# Editing an antibody against a SPOR domain

The target is a SPOR domain-containing protein from Pseudomonadaceae.

Target sequence: MVQILGTSSEATAQAYIAEQGGEYRYFKKTLQGKPLYVITYGNFPDRAAALAAIKVLPAKVQAGKPWPRTVASVQQELGASR

Starting antibody Fv, with its heavy and light chains each numbered sequentially: VH: QVQLVQSGAEVKKPGASVKVSCKASGYTFTDYSINWMRQAPGQGLEWMGWIITIIGITTYADKFQGRVTFTLDTSISTAYMELSRLRSDDTAVYYCARNHRDYGNALDYWGQGTLVTVSS VL: DVVMTQSPLSLPVTLGQPASISCRSSQSLDSGFTPGSVHWYLQKPGQSPQLLIYLNSYRASGVPDRFSGSGSGTDFTLKISRVEAEDVGVYYCMQSGGIPDTFGQGTKLEIK

This is the structural model for those sequences.
Amino acid sequence: MVQILGTSSEATAQAYIAEQGGEYRYFKKTLQGKPLYVITYGNFPDRAAALAAIKVLPAKVQAGKPWPRTVASVQQELGASR
Amino acid sequence: QVQLVQSGAEVKKPGASVKVSCKASGYTFTDYSINWMRQAPGQGLEWMGWIITIIGITTYADKFQGRVTFTLDTSISTAYMELSRLRSDDTAVYYCARNHRDYGNALDYWGQGTLVTVSS
Amino acid sequence: DVVMTQSPLSLPVTLGQPASISCRSSQSLDSGFTPGSVHWYLQKPGQSPQLLIYLNSYRASGVPDRFSGSGSGTDFTLKISRVEAEDVGVYYCMQSGGIPDTFGQGTKLEIK
Repeated sequence: MVQILGTSSEATAQAYIAEQGGEYRYFKKTLQGKPLYVITYGNFPDRAAALAAIKVLPAKVQAGKPWPRTVASVQQELGASR
Repeated sequence: QVQLVQSGAEVKKPGASVKVSCKASGYTFTDYSINWMRQAPGQGLEWMGWIITIIGITTYADKFQGRVTFTLDTSISTAYMELSRLRSDDTAVYYCARNHRDYGNALDYWGQGTLVTVSS
Repeated sequence: DVVMTQSPLSLPVTLGQPASISCRSSQSLDSGFTPGSVHWYLQKPGQSPQLLIYLNSYRASGVPDRFSGSGSGTDFTLKISRVEAEDVGVYYCMQSGGIPDTFGQGTKLEIK
């Protein structure tokens, strides 16, 4: 998956998902005891596929400085924040 | 300990180019983008652009488009900024900084700065 | 471009008193398409900027709890509950939602 934006507002994350649609999702994690909502794009079999997807993102989405992440790294992070 | 160490001060004549290096340590270089800023003497901070270190994609502020180039050498965890066709109003301290996407792309660690003086 | 306007630009403060710095964006940063956040930096005399507050209100590691940030939309505030001598320097807000990223003009905090 490609991580595209962190926000402190779940309402903002939900508005982003609703407006963009498609393969956008978000997950909640804890940052210093406070909520962080991380918006993601897609689910890719490997890092090369995720990198290729970044290159075709719209310019406004690229402004969020997207970053590829493995599903395992997200699951590990979610496990630590629970 | 995260650290960004920049190359030393430079004195240039108008029309020349300058290339500033920014060597990262204490973290995985390709996990964070590098941003470039400058600060003219007695002035505020100005964002010049960024480079996404994992894929080499650059974004430049419109003011610098066509004069600035960001490059990488990931084998030595180093980012470079080259500014061409220098003018006297390019005299500034140039900073690199790491952005943190979990922090909403805040710039959590900064280099020490590189003074570039452009004088005739 | 999103313009960040800070006020005041000069802030003389008595030791131990509160201080407040305002930052206003020319556009709402709550947009669902390109939502952004405000971050605050302190540049002490002769030093590089250092991160104080990110995501409008989260304190960076090692930043004392006398520093707090708040705001949303177009209006953002940095507060220092009790100013100490080490707080002297120039404070900058920065927005990270639009291209380009933009800084406020800076607020010079001095002990009077």

All structures and binding effects described here are computed predictions rather than experimental measurements.

## 1. What do heavy I55→T, heavy R101→H and light G97→F do?

Together they are predicted to weaken binding. In the starting design, heavy I55 rests against target L51 and I54, heavy R101 lies against target W67, and light G97 grazes target A63. The mutant cannot be placed reliably on the target, so the cause of the drop is unclear.

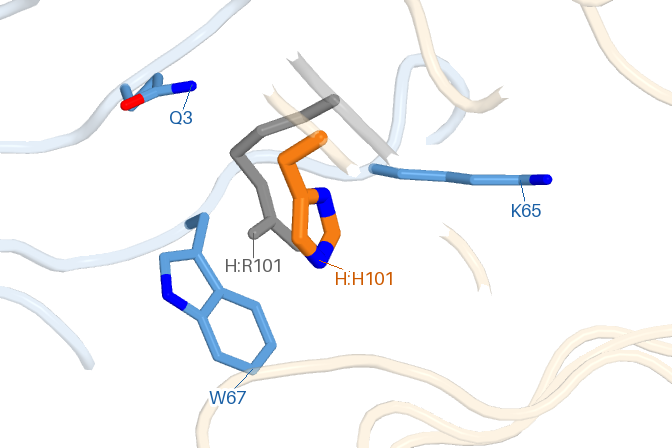
Heavy R101→H near target Q3, K65 and W67, with the old side chain gray, the new one orange and the target blue. Dashes in these pictures mark polar contacts in a single prediction; the discussion ignores those that don't recur across predictions.

## 2. How does the antibody fare with heavy A106→P and light Y58→L?

It scores below the starting design. Light Y58 contacts target S8 and K34 and hydrogen-bonds to the backbone of target P35, which a leucine side chain cannot do. Heavy A106 has no stable contact, but proline could distort its loop, CDR-H3. Without a dependable pose, both explanations are guesses.

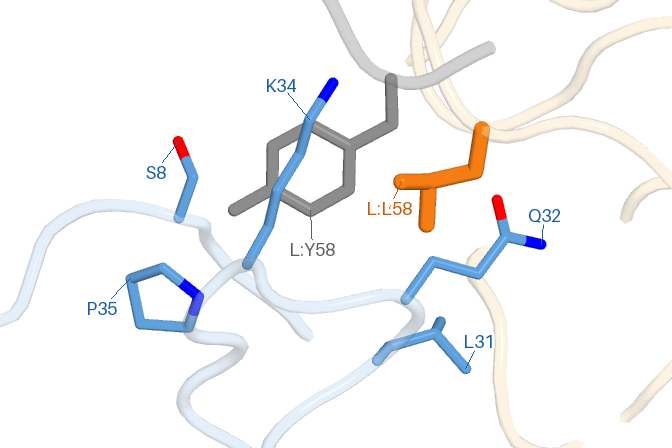
Light Y58→L beside target S8, K34 and P35.

## 3. What comes of heavy T30→H, heavy N99→Q and light Y58→G?

These edits are expected to reduce affinity. Heavy T30 and N99 only brush target W67 and K65, respectively, whereas glycine removes the whole well-engaged side chain of light Y58. That makes the tyrosine a plausible suspect, though the mutant's binding mode is uncertain.

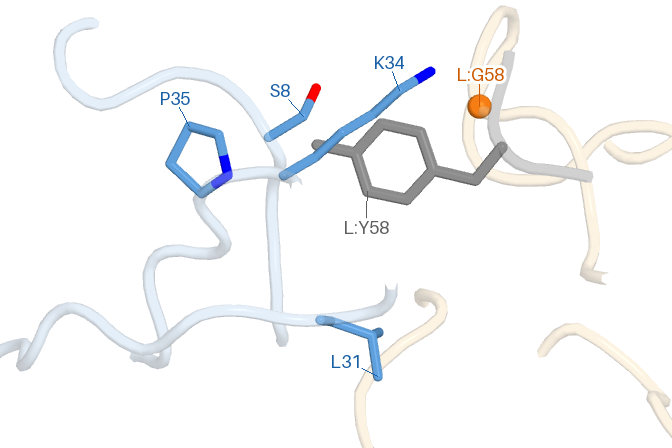
Light Y58→G beside target S8, K34 and P35.

## 4. What happens with heavy D102→E, light G36→I and light I99→K?

Predicted binding weakens. Heavy D102 forms a salt bridge with target K29 and a hydrogen bond with target Q3, and glutamate's extra length may not suit them. Light I99, against target A63, becomes charged, while light G36, which has no lasting contact, gains bulk. No trustworthy pose emerges to separate these effects.

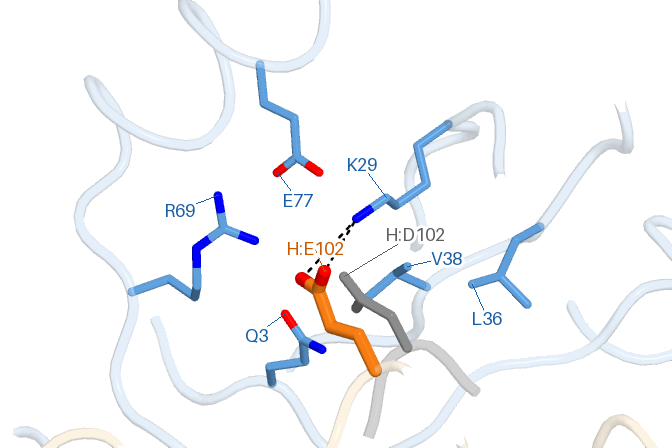
Heavy D102→E among target Q3, K29, L36 and E77.

## 5. Where do heavy N99→R, light Y54→R and light R59→E lead?

The mutant scores below the starting design. Light Y54, a framework residue, leans on target L31 and hydrogen-bonds to target Q32, which light R59 also skims. Arginine at heavy 99 could bring a positive charge close to target K65. Repulsion is conceivable, but the modelled complex is too uncertain to show it.

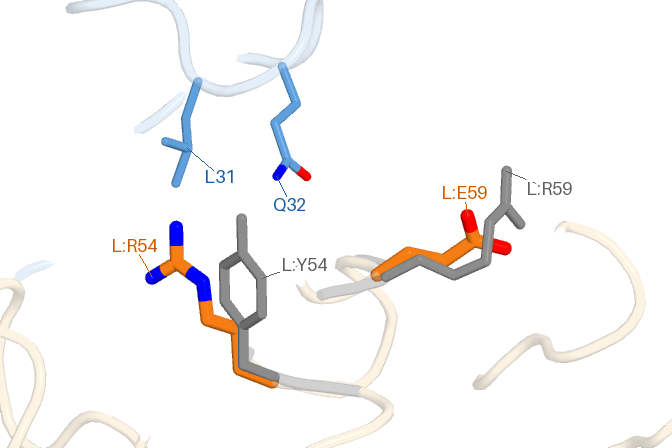
Light Y54→R and R59→E near target L31 and Q32, with the mutant overlaid on the earlier pose.

## 6. What is the effect of light G32→L and Y54→L?

Predicted binding is about unchanged, and the edits are not kept. Light L54 loses the hydrogen bond to target Q32 and most of the contact with target L31. Light L32 gives up glycine's faint touches on target A15, Y16 and E19. New heavy-chain contacts with target K65 may compensate.

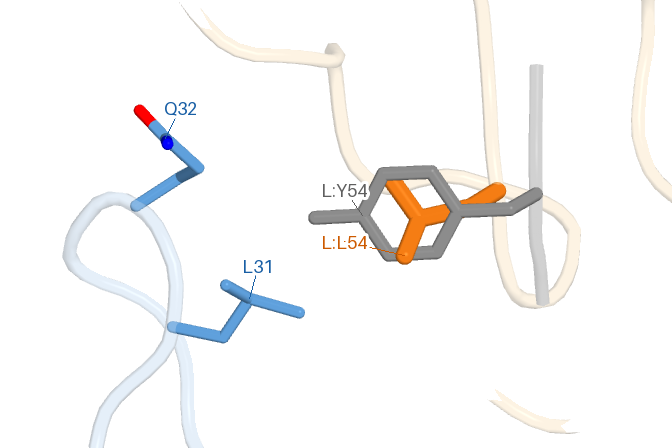
Light Y54→L next to target L31 and Q32.

## 7. How do heavy I55→A and R101→N play out?

The pair is predicted to strengthen binding and is carried into the working design. Where arginine simply lies against target W67, heavy N101 keeps that contact and hydrogen-bonds to target Q3 and the backbone of target I4, G64 and K65. Its own backbone also pairs with that of target G6. Heavy A55 trades target L51 and I54 for K55.

Asparagine's compact amide both donates and accepts hydrogen bonds, a good match for exposed backbone. This network probably contributes, although neither edit is tested alone.

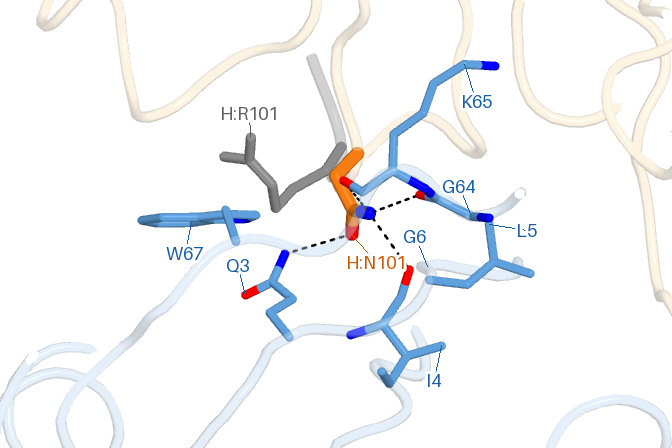
Heavy R101→N among target Q3, I4, G6, G64, K65 and W67.

## 8. What changes with heavy N35→Q and G104→Q?

Affinity is expected to fall relative to the working design. Heavy Q35 meets target K65 more fully, but heavy S33 and I52 lose that lysine, and heavy A55 leaves target K55. Heavy Q104 only skims target L5 and G6, as glycine does. The added bulk may be unsettling its neighbours for little return.

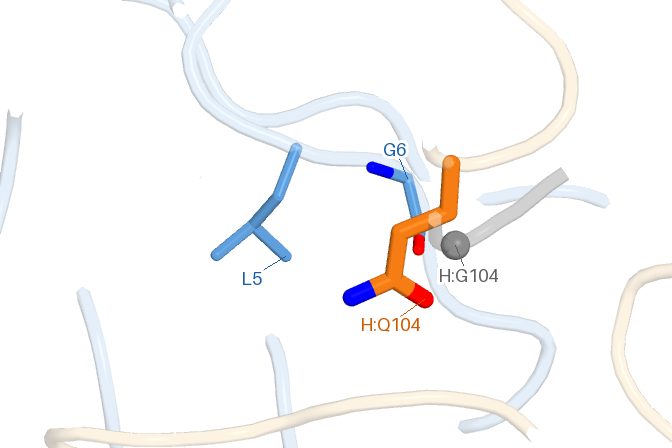
Heavy G104→Q beside target L5 and G6.

## 9. What follows from heavy W50→M and I54→D?

This mutant scores below the working design. Heavy D54 gains a salt bridge with target R47 and keeps target L51, but leaves target P68. Heavy M50 holds target K65 without tryptophan's contact on target A63, and other heavy-chain packing on target K65 and W67 disappears. The lost packing may outweigh the new charge pair.

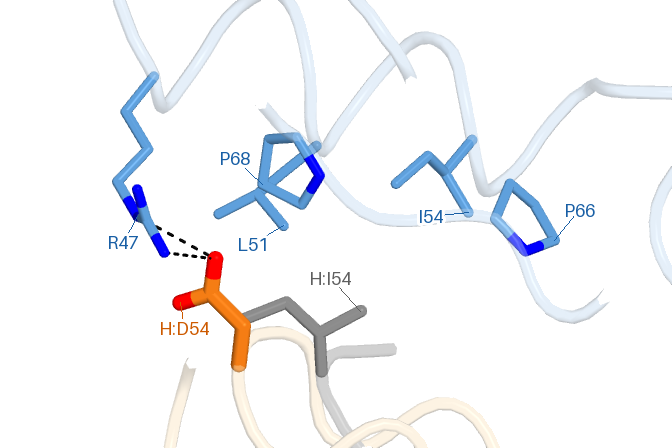
Heavy I54→D near target R47, L51 and P68.

## 10. How does a mutant with heavy S33→Y and I52→L compare?

It scores about level with the working design, which stays as it is. Heavy Y33 keeps target K65 and adds packing and a backbone hydrogen bond at target P66. Heavy L52, however, exchanges contacts on target Q62 and K65 for glancing ones nearby. Gain and loss plausibly cancel.

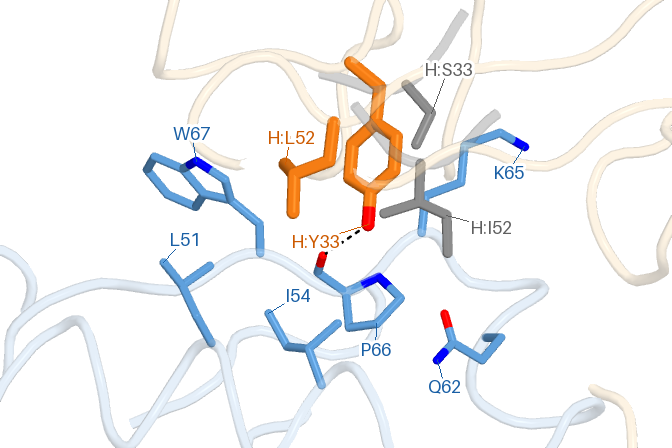
Heavy S33→Y and I52→L around target Q62, K65, P66 and W67.

## 11. What do heavy W50→Q, light Y54→F and light L55→Q bring?

They are predicted to weaken binding. Heavy Q50 hydrogen-bonds to target K65 and the backbone of target A63, light Q55 bonds to the backbone of target G6, and light F54 stays on target L31. Meanwhile, heavy D31, A55 and I57 lose packing contacts. Both replacements of heavy W50 accompany a decline, suggesting that its broad ring helps seat the surrounding loops.

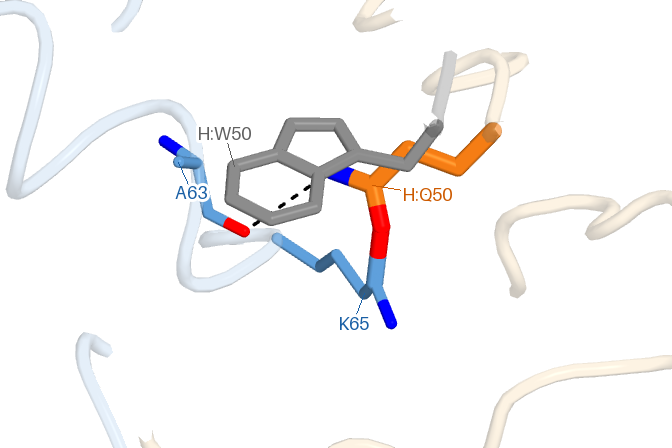
Heavy W50→Q beside target A63 and K65.

## 12. What results from heavy D31→S and G104→P?

The edits are expected to reduce affinity sharply. In the working design, heavy D31 touches target W67 and heavy G104 grazes target L5 and G6. Proline restricts the backbone and might deform the loop carrying heavy N101, but there is no credible pose to check this against.

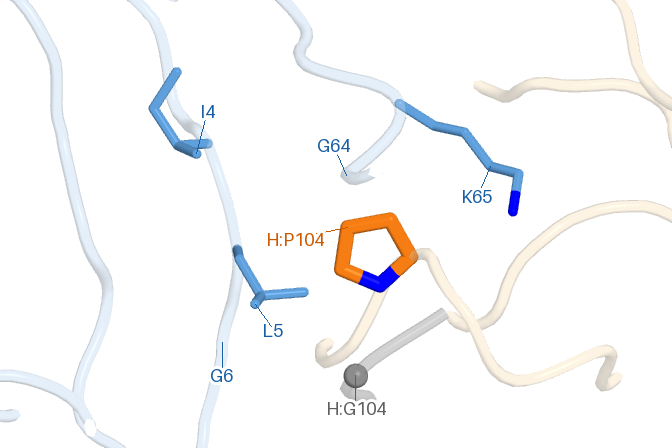
Heavy G104→P near target L5, G6 and G64, with the mutant overlaid on the earlier pose.

## 13. What happens with heavy N105→G and light I99→L?

The mutant scores above the working design and replaces it. Heavy G105 loses asparagine's hydrogen bond to the backbone of target G64, and light L99 loosens the contact with target A63. Elsewhere, heavy N35 bonds to target K65, and heavy W50 and I52 reach target P66 and W67, while other contacts vanish. This reshuffling does not clearly explain the gain.

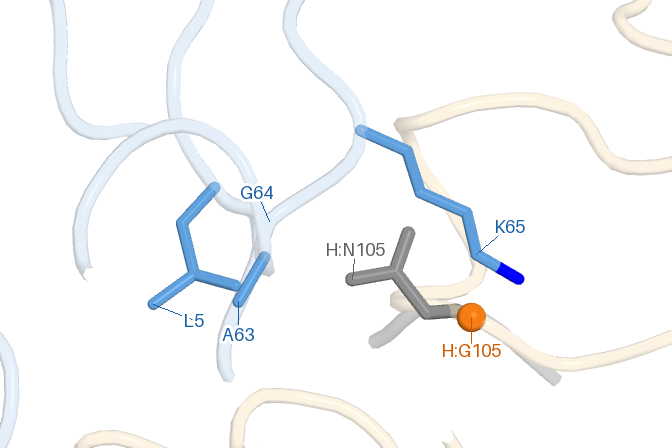
Heavy N105→G near target G64 and K65.

## 14. Where do heavy I54→A and light F33→S take the design?

They are expected to enhance affinity, and both are kept. Light F33 lies against target K60, whereas serine sits by target A15 and E19 and hydrogen-bonds to the glutamate. Heavy A54 retains target P68 while releasing L51 and W67, and heavy T30 gains a bond to target R47. The smaller side chains may let the loops settle near polar partners.

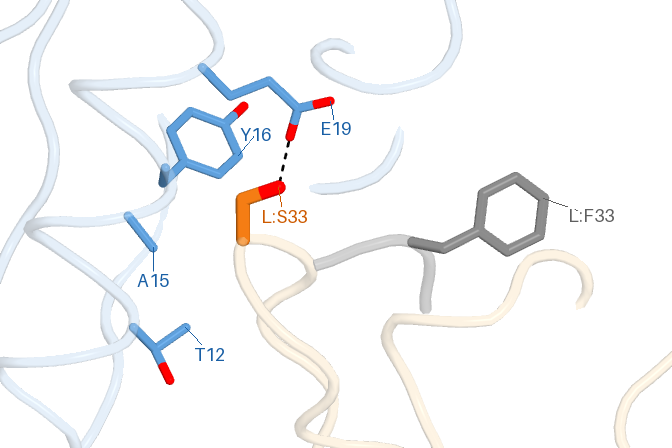
Light F33→S near target A15 and E19, with the old binder overlaid on the new pose.

## 15. What comes of heavy G105→N, light T34→S and light G36→Y?

Binding is predicted to weaken. Heavy N105 regains its bond to the backbone of target G64, and light Y36 reaches target L5 and the backbone of target K60. Light S34, like threonine, just brushes target T12. However, heavy N101 loses a bond to the backbone of target Q3, and heavy N35 its bond to target K65. Crowding by tyrosine is possible, but the contacts do not settle the cause.

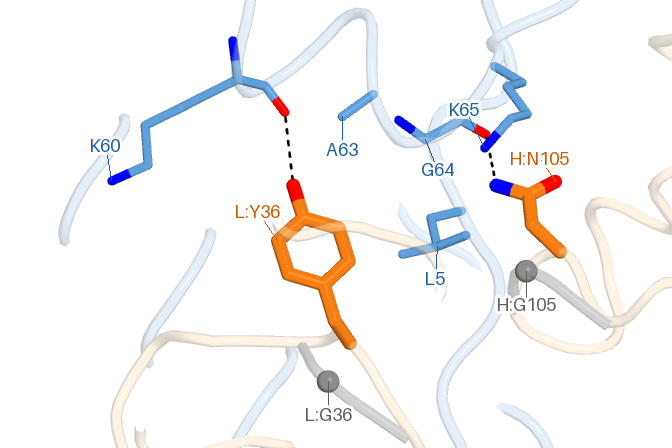
Heavy G105→N and light G36→Y around target L5, K60, G64 and K65.

## 16. What is the effect of heavy D31→F and N101→Q?

This mutant scores far below the working design. Heavy Q101 touches target Q3 and W67 but makes none of asparagine's hydrogen bonds, and heavy F31 has less contact with target W67 than aspartate does. Glutamine offers the same amide one carbon farther out, so the lost network suggests that reach matters as much as chemistry.

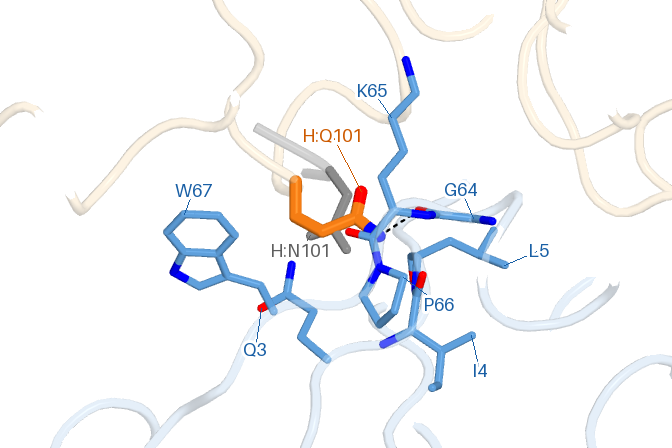
Heavy N101→Q among target Q3, I4, G64, K65 and W67.

## 17. How do heavy G105→N, light P100→K and light D101→E play out?

They are predicted to strengthen binding and join the working design. Heavy N105 again bonds to the backbone of target G64 and rests on target K65. Light E101 preserves the salt bridge to that lysine, light K100 has no lasting contact, and light D30 gains a bond to target T12. Since heavy G105→N also appears in mutant 15, the accompanying edits seem to decide the outcome.

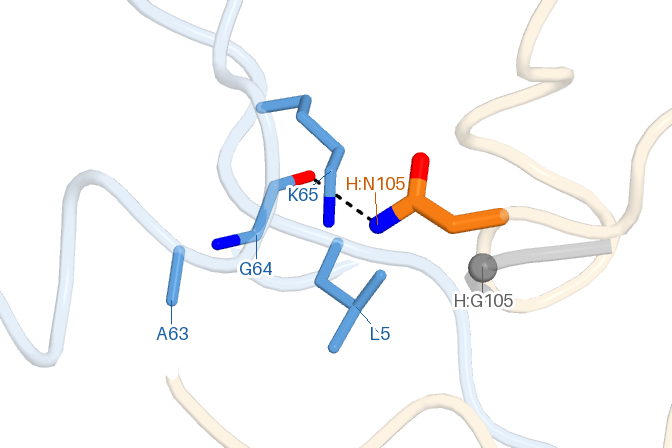
Heavy G105→N near target G64 and K65.

## 18. What do heavy N101→H and light D30→N do?

They are expected to reduce affinity. Heavy H101 contacts target K65 and W67, but of asparagine's hydrogen bonds it keeps only the one to the K65 backbone. Light N30 still bonds to target T12, with less packing. The likeliest reading is that histidine's ring fits poorly where the small amide sits.

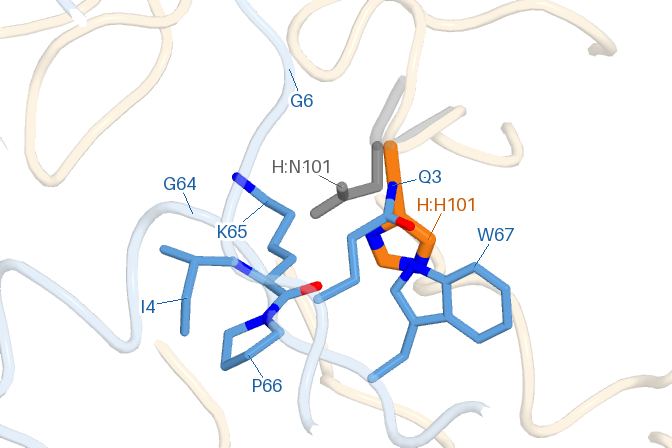
Heavy N101→H among target Q3, G6, K65 and W67.

## What does this target want from a binder?

The best design is mutant 17, which scores far above the start and has a confidently modelled interface. It carries heavy I54→A, I55→A and R101→N, plus light F33→S, I99→L, P100→K and D101→E.

Final sequence: VH: QVQLVQSGAEVKKPGASVKVSCKASGYTFTDYSINWMRQAPGQGLEWMGWIITAAGITTYADKFQGRVTFTLDTSISTAYMELSRLRSDDTAVYYCARNHNDYGNALDYWGQGTLVTVSS VL: DVVMTQSPLSLPVTLGQPASISCRSSQSLDSGSTPGSVHWYLQKPGQSPQLLIYLNSYRASGVPDRFSGSGSGTDFTLKISRVEAEDVGVYYCMQSGGLKETFGQGTKLEIK

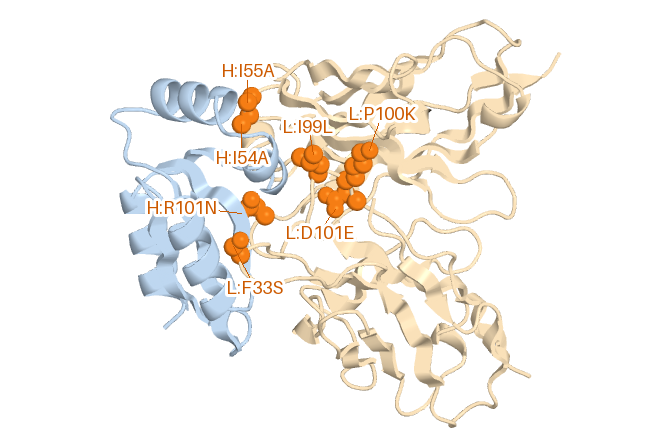
The final complex, with the target pale blue, the binder pale orange and side chains that differ from the start as orange spheres.

Because every mutant combines edits, preferences at single positions remain inferences. The predictions most clearly favor asparagine at heavy 101, bonding to target Q3 and the backbone around target I4 and K65. They also favor surrounding target K65 with an aromatic heavy W50, an aliphatic heavy I52 and an acid at light 101. Small residues suit heavy 54 and 55, and a small hydrogen-bond donor suits light 33, opposite target E19. Heavy D102 at target K29 and light Y58 by target K34 and P35 appear worth keeping.

The predictions argue against larger side chains at heavy 101, glutamine or proline at heavy 104, and possibly replacing heavy D31. They also discourage giving up the packing around heavy W50, even when a new hydrogen bond or salt bridge appears in exchange.